Fitting a nanobody to a bacterial response regulator

A glutamine lay between a hydrophobic patch and a cluster of acidic side chains on the helical face of this target, a response regulator from Alphaproteobacteria. The binder was a nanobody. Every structure and binding effect described here was inferred by computation, and none was observed.

Target sequence: MAGQTAPPLRLQNVRVLLVEDESLIGMLLELAFVEAGATVIGPLSQLEDAVLAAQEDSFDVAVLDVDLNGKDAYPAADVLEDRGIPFVFHTGHGTKRELRASYPTAPVIKKPTPPEEIITQLAKLV

Starting nanobody: EVQLVESGGGVVQPGGSLRLSCVASRIAVSIHGMAWYRQTPGNQRDWLATITRKGYILYADSVKGRFTVSRDNAKNTVYLQMNSLRPEDTALYYCRDLKDDYWGQGTLVTVSS

Predicted starting complex, target first:
């Protein structure tokens, strides 16, 4: 009888879309999510790639950087909202008021935040 | 049941124009994201354009500058205006409701040289 003594990993079998334009941050989050049991789509650094993935790929939850090389990630957020896929914003600046007005159900996680805290938020959404 | 019905396809010369329509029933195009795709036999559907619920519009590079998506909420219709058509645009064209993932039956566009 295999498997009955260990709990599943916190993101076991969770498919995560990761949108992040800073390569070191993207790599660290990807590694942390995979270690937590997730399959990661990304990190995607370009808005156009993020929108395409948001509408075409199969996944359960997303993490969106608000600023993608000087472009706002809102078109990708709008596609996720249109599809009913939960997501969190992962942002470096105090844009919370604007994000709450436009996307009231999406948690906003400020940079820097330990990956474990992001994983906790993702696990609550799935 | 939701239905999406594409129309406006036909045969056109290279360089010509066509306007495709996607009429929706049982959903309001004003509150759903809508997208256009095309497909050739034996291939996967290729994304062309999206108009989101909030009005953001995006195009695939292959059609940017030639195709325009728009929405008429009063007619519950999404349009794809296709200009400067090329033989490689020959395909079956579909609209898609992003929220509930419904697809139309497709309308055939043939661009013959």
């Amino acid at each position: 009888m295999a498997g009955q003594t260990a709990p599943p990993l916190r993101l076991q079998n969770v498919r995560v879309l990761l949108v992040e334009d800073e390569s070191l941050i993207g790599m660290l989050l990807e590694l942390a999510f995979v270690e937590a049991g997730a399959t990661v789509i990304g990190p995607l650094s370009q808005l156009e790639d993020a929108v395409l993935a948001a509408q075409e790929d199969s996944f359960d939850v997303a993490v969106l950087d608000v600023d993608l090389n000087g472009k706002d990630a809102y078109p990708a957020a709008d596609v996720l909202e249109d599809r009913g896929i939960p997501f969190v914003f992962h942002t470096g600046h105090g844009t919370k008021r604007e994000l709450r007005a436009s996307y009231p159900t999406a948690p906003v996680i400020k940079k820097p935040t330990p990956p474990e805290e992001i994983i906790t938020q993702l696990a609550k959404l799935v | 049941e939701v239905q999406l019905v594409e129309s406006g396809g036909g045969v056109v010369q290279p360089g010509g124009s066509l306007r495709l329509s996607c009429v929706a029933s049982r959903i309001a195009v004003s509150i759903h994201g809508m997208a256009w795709y095309r497909q050739t036999p034996g291939n996967q559907r290729d994304w062309l354009a999206t108009i989101t619920r909030k009005g953001y519009i995006l195009y695939a590079d292959s059609v940017k500058g030639r195709f325009t998506v728009s929405r008429d909420n009063a007619k519950n219709t999404v349009y794809l205006q296709m200009n400067s058509l090329r033989p490689e645009d020959t395909a079956l064209y579909y609209c898609r409701d992003l929220k509930d993932d419904y697809w139309g039956q497709g309308t055939l566009v043939t661009v013959s040289s």

Numbering ran sequentially along each chain, without an antibody scheme. Each trial made replacements in the template, the best nanobody so far.

The first trial changed glycine 33 to glutamate in CDR1 and glycine 55 to aspartate in CDR2. The former had grazed the target's Asp82, and the latter had no steady contact. The predicted outcome was a large loss, with no reliable pose. Added negative charge may have suited this acidic surface poorly, though neither replacement was isolated.

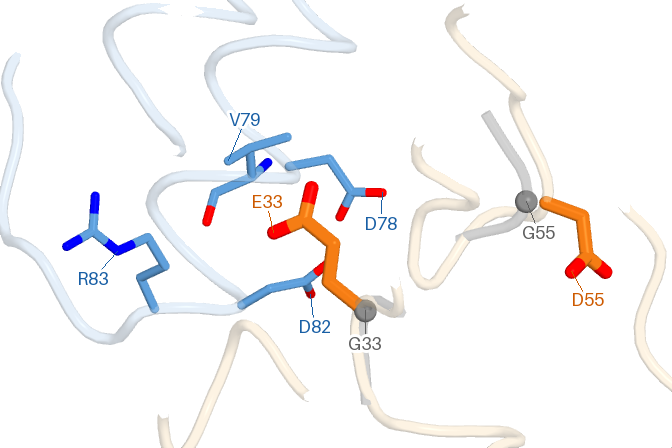
Glutamate 33 and aspartate 55 laid onto the template's pose near target Asp78 and Asp82, with old side chains gray, new ones orange and target residues blue. Here and below, any dashes link polar atoms that lie close in one sampled model; some don't hold up in repeat predictions, and the text doesn't count them.

Next came threonine 52 to tyrosine, in CDR2. The threonine had touched and hydrogen-bonded to the target's Asp78. The model suggested much higher affinity. The pose shifted, and the tyrosine lay against target Val51, Gln55 and Val79, hydrogen-bonding to Gln55, while binder Arg53 gained a salt bridge to Asp78. Reaching the hydrophobic valines probably helped. This variant became the template.

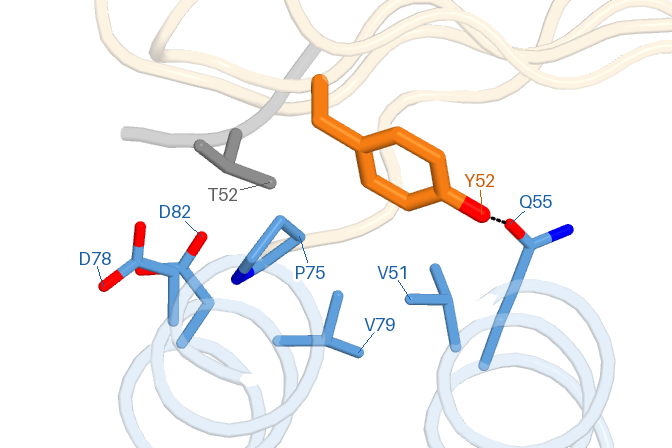
Threonine 52 to tyrosine, with target Val51, Gln55, Asp78 and Val79.

The third trial paired two CDR2 replacements, lysine 54 to glutamate and tyrosine 56 to threonine. The lysine had formed a salt bridge with target Asp78, and the tyrosine had covered Leu47, Val51 and Pro75. The predicted interaction suffered badly, leaving no dependable pose. Charge repulsion, the loss of the ring, or both could have been responsible.

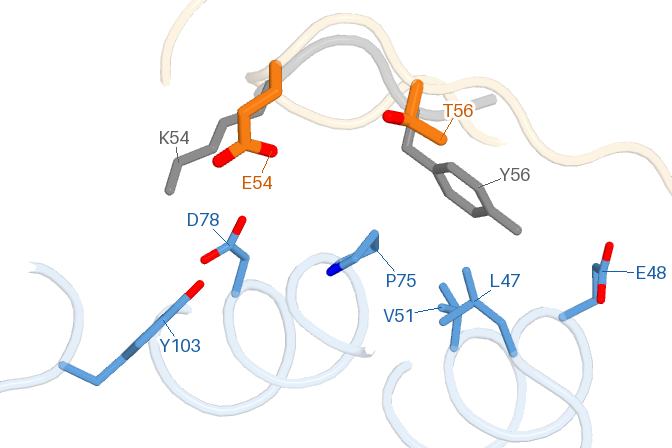
Glutamate 54 and threonine 56 on the template's pose, near target Val51, Pro75 and Asp78.

In CDR3, leucine 98 to phenylalanine enlarged a side chain resting on the target's Gln55. The computed result was a large loss. The ring still met Gln55, and the backbone of binder Gly33 gained a hydrogen bond to Asp82, but binder Arg53 lost packing against Asp82 and binder Tyr56 against Val51. In this template, the bulk may have unsettled CDR2.

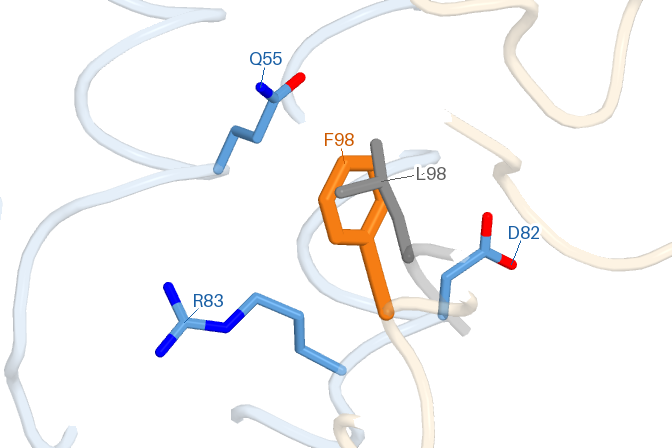
Leucine 98 to phenylalanine, with target Gln55, Asp82 and Arg83.

Lysine 54 to arginine kept the positive charge that had paired with target Asp78. The model put affinity far lower. The arginine retained the salt bridge, touched target Tyr74 and hydrogen-bonded to Tyr103, while binder Arg53 stopped packing on Asp82. These contacts did not explain so large a drop.

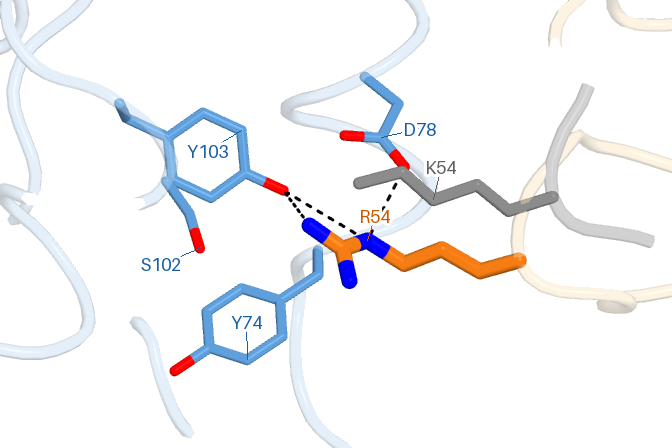
Lysine 54 to arginine, with target Tyr74, Asp78 and Tyr103.

The sixth trial combined tyrosine 52 to serine with leucine 58 to phenylalanine, both in CDR2. The tyrosine had spanned target Val51, Gln55 and Val79, and the leucine had met Glu48, Val51 and Leu52. Modelled binding suffered heavily, and no convincing pose emerged. Serine may have left a gap, or phenylalanine may have crowded the helix.

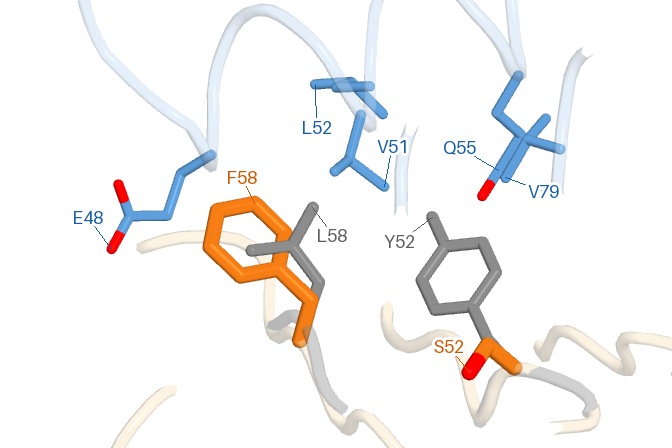
Serine 52 and phenylalanine 58 on the template's pose, near target Val51, Leu52 and Val79.

Leucine 58 to isoleucine reshaped that same contact with target Glu48, Val51 and Leu52. The outcome for predicted engagement was a loss. Isoleucine kept the other two contacts but missed Val51, suggesting that branching closer to the backbone fitted less well.

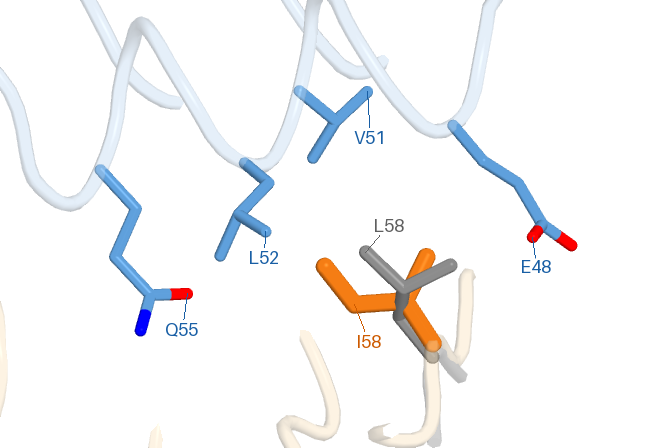
Leucine 58 to isoleucine, with target Glu48, Val51 and Leu52.

The eighth trial joined tyrosine 52 to leucine with lysine 54 to arginine. The old residues had contacted the target's Val51, Gln55 and Val79, and its Asp78, respectively. The model suggested higher affinity. Leucine settled against target Pro75 and Val79, arginine kept the Asp78 salt bridge, and the backbone of binder Gly33 bonded to Asp82. Since arginine alone had fared badly, the leucine's hydrophobic fit probably supplied the gain or let the arginine be accommodated. Both were carried forward.

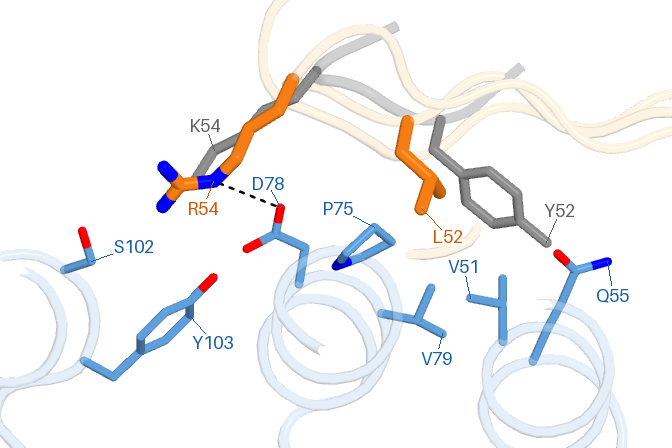
Tyrosine 52 to leucine and lysine 54 to arginine, with target Pro75, Asp78 and Val79.

Then came arginine 54 to leucine and, in CDR3, lysine 99 to leucine. The arginine had paired with target Asp78, and the lysine had leaned on Asp82. The predicted interaction suffered severely, with no trustworthy pose. Removing two positive charges beside acidic residues was a plausible cause, though their shares were unknown.

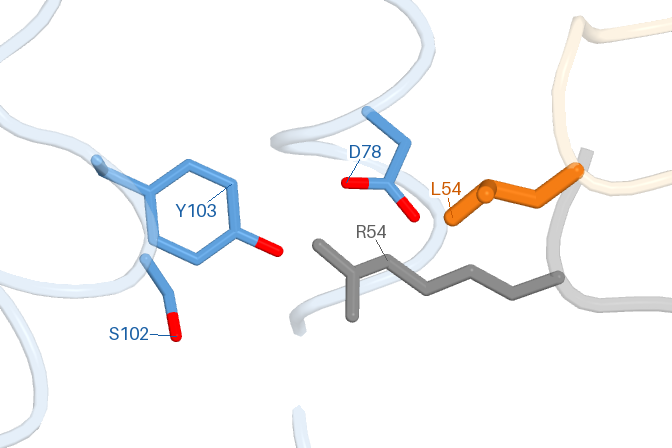
Leucine 54 on the template's pose, near target Asp78, Ser102 and Tyr103.

The tenth trial changed isoleucine 31 to threonine in CDR1 and threonine 50 to serine in CDR2. The isoleucine had only brushed target Asp82, while the threonine had packed against and hydrogen-bonded to Gln55. The computed outcome was a loss. Position 31 now had no steady contact, serine kept the bond without the packing, and binder Gly33 lost its bond to Asp82. Either smaller side chain might have loosened the fit.

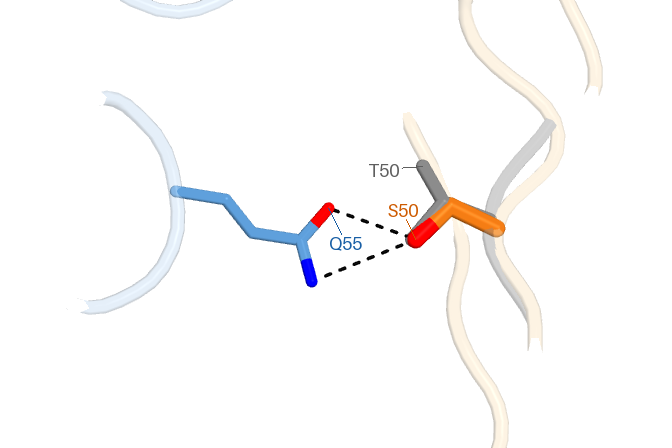
Threonine 50 to serine, with target Gln55.

Leucine 98 to valine shortened the side chain lying on target Gln55. The model left affinity lower than before. Valine still touched Gln55, but the bond from binder Gly33 to Asp82 disappeared, perhaps through a small change in how the loops sat.

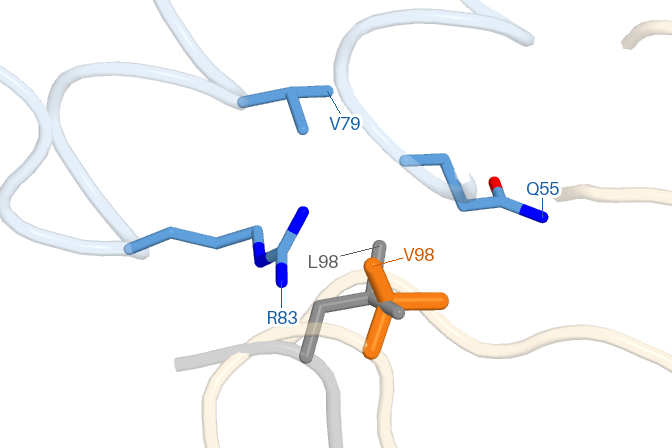
Leucine 98 to valine, with target Gln55, Val79 and Arg83.

Arginine 53 to glutamine, in CDR2, came with leucine 98 to isoleucine. The arginine had formed salt bridges with target Asp78, Glu81 and Asp82, and the leucine had touched Gln55. The predicted interaction was essentially unaffected. Glutamine hydrogen-bonded to Asp82, isoleucine stayed on Gln55, and binder Arg54 gained a bond to Tyr103. The salt bridges may have been worth less than they looked, or other changes offset their loss. The template was kept.

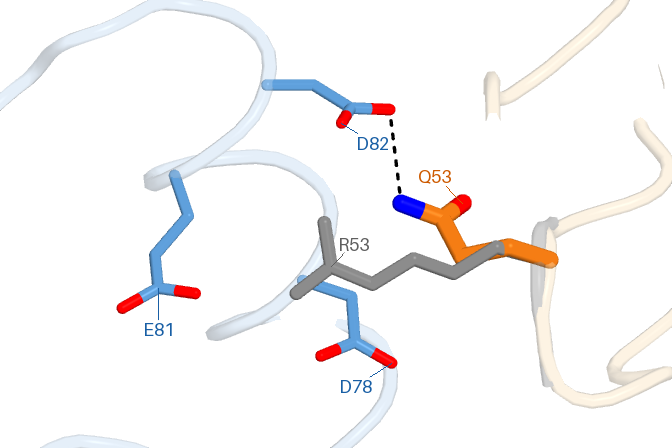
Arginine 53 to glutamine, with target Asp78, Glu81 and Asp82.

Another trial made glycine 33 to tyrosine and tyrosine 56 to phenylalanine. The glycine's backbone had bonded to target Asp82, and the tyrosine had covered Leu47, Val51 and Pro75. The predicted result was a large loss, without a reliable pose. The pairing could not separate the added bulk from the missing hydroxyl.

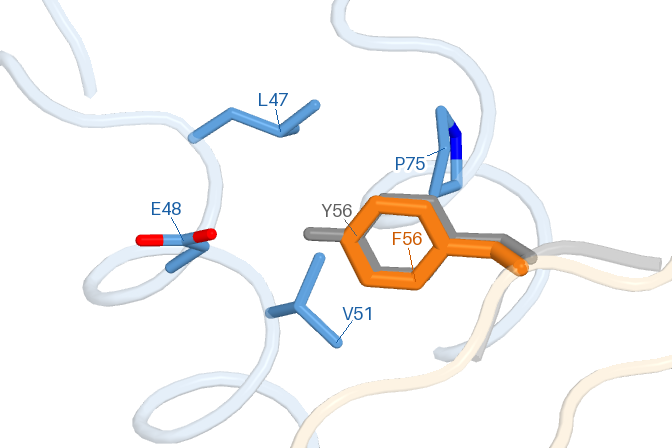
Phenylalanine 56 on the template's pose, near target Leu47, Val51 and Pro75.

Leucine 58 to isoleucine returned alongside arginine 96 to tyrosine in CDR3. The leucine had touched target Glu48 and Val51, and the arginine had formed a salt bridge with Glu56. The model suggested much lower affinity and found no dependable pose. Isoleucine had hurt in an earlier template, and a rigid ring at position 96 may have added to the cost.

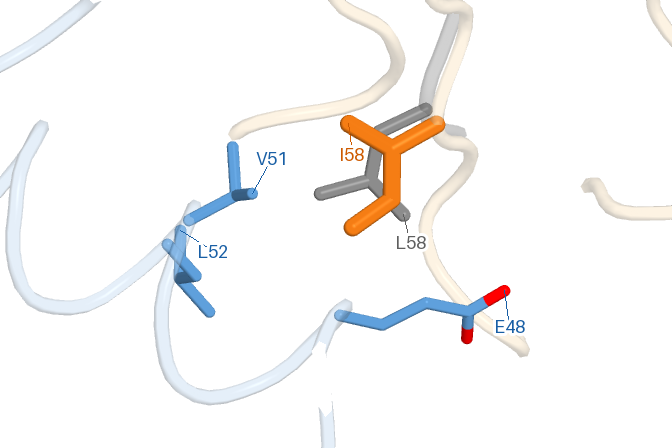
Isoleucine 58 on the template's pose, near target Glu48, Val51 and Leu52.

Glycine 33 to tyrosine was then tried alone, at the backbone contact with target Asp82. Modelled binding suffered greatly, again with no convincing pose. There was probably no room for a large side chain. This replacement could account for the earlier paired loss, leaving phenylalanine 56 unjudged.

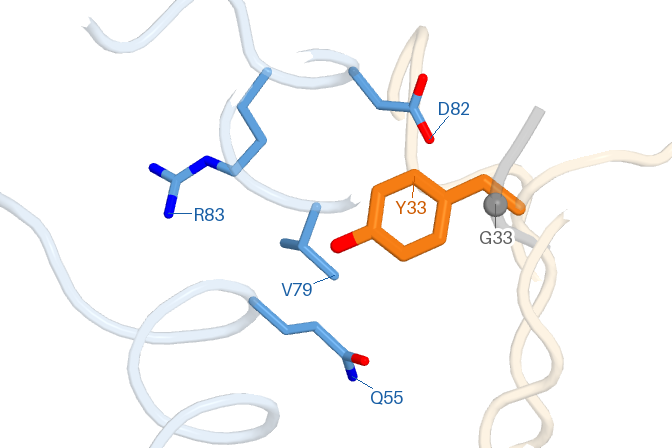
Tyrosine 33 on the template's pose, near target Val79, Asp82 and Arg83.

The sixteenth trial combined arginine 96 to lysine with leucine 98 to phenylalanine. The arginine had paired with target Glu56, and the leucine had rested on Gln55. The outcome for predicted engagement was an improvement. Lysine made no steady contact, but the ring reached both Gln55 and Val79. Binder His32 gained a hydrogen bond to Asp82 and binder Arg54 one to Tyr103, although some other contacts with Gln55 and Asp82 lapsed. Phenylalanine had fared badly before, so the lysine or the intervening CDR2 replacements may have made room for it. Both replacements were kept.

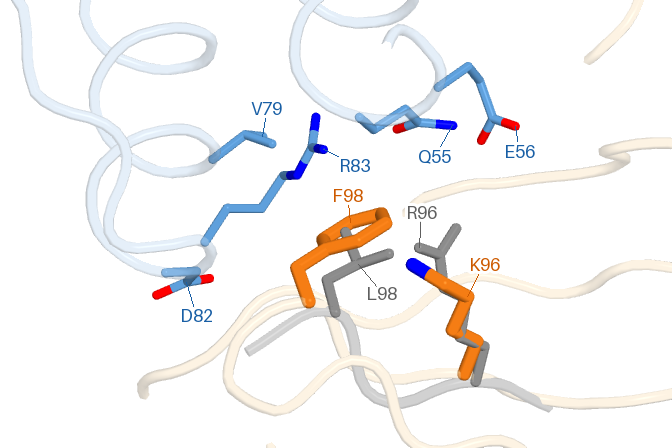
Arginine 96 to lysine and leucine 98 to phenylalanine, with target Gln55, Glu56 and Val79.

That variant was the best overall, carrying Leu52, Arg54, Lys96 and Phe98. It was predicted to bind far better than the starting nanobody, with a confidently modelled interface.

Final nanobody: EVQLVESGGGVVQPGGSLRLSCVASRIAVSIHGMAWYRQTPGNQRDWLATILRRGYILYADSVKGRFTVSRDNAKNTVYLQMNSLRPEDTALYYCKDFKDDYWGQGTLVTVSS

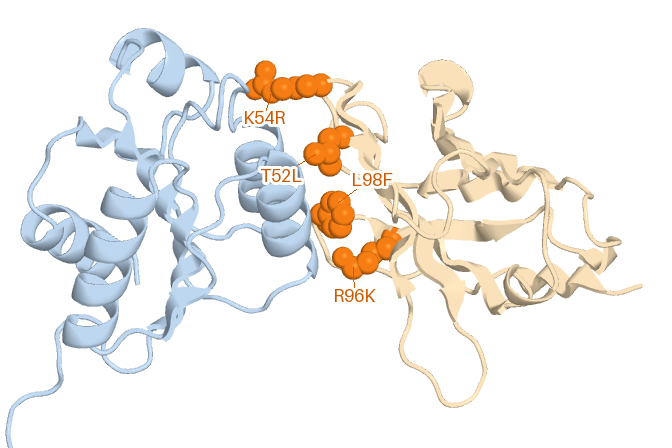
The final complex, with the target pale blue, the binder pale orange and side chains that differ from the start as orange spheres.

The predictions favored hydrophobic cover for the target's Leu47, Val51, Pro75 and Val79, supplied by the binder's Leu52, Tyr56, Leu58 and Phe98. Binder Trp47 covered target Leu52, while binder Thr50 and Tyr37 offered hydrogen bonds to Gln55 and Glu56. Facing the acidic Asp78, Glu81 and Asp82, they favored a positive residue at binder position 54, a positive or polar one at 53, and glycine at 33.

They argued against bulk at binder position 33, isoleucine at 58, valine at 98 and, on the evidence of paired replacements only, added negative charge or fewer positive residues near the acidic cluster. Arg54 and Phe98 were favored only in combination with other replacements, so each needed judging together with its neighbors.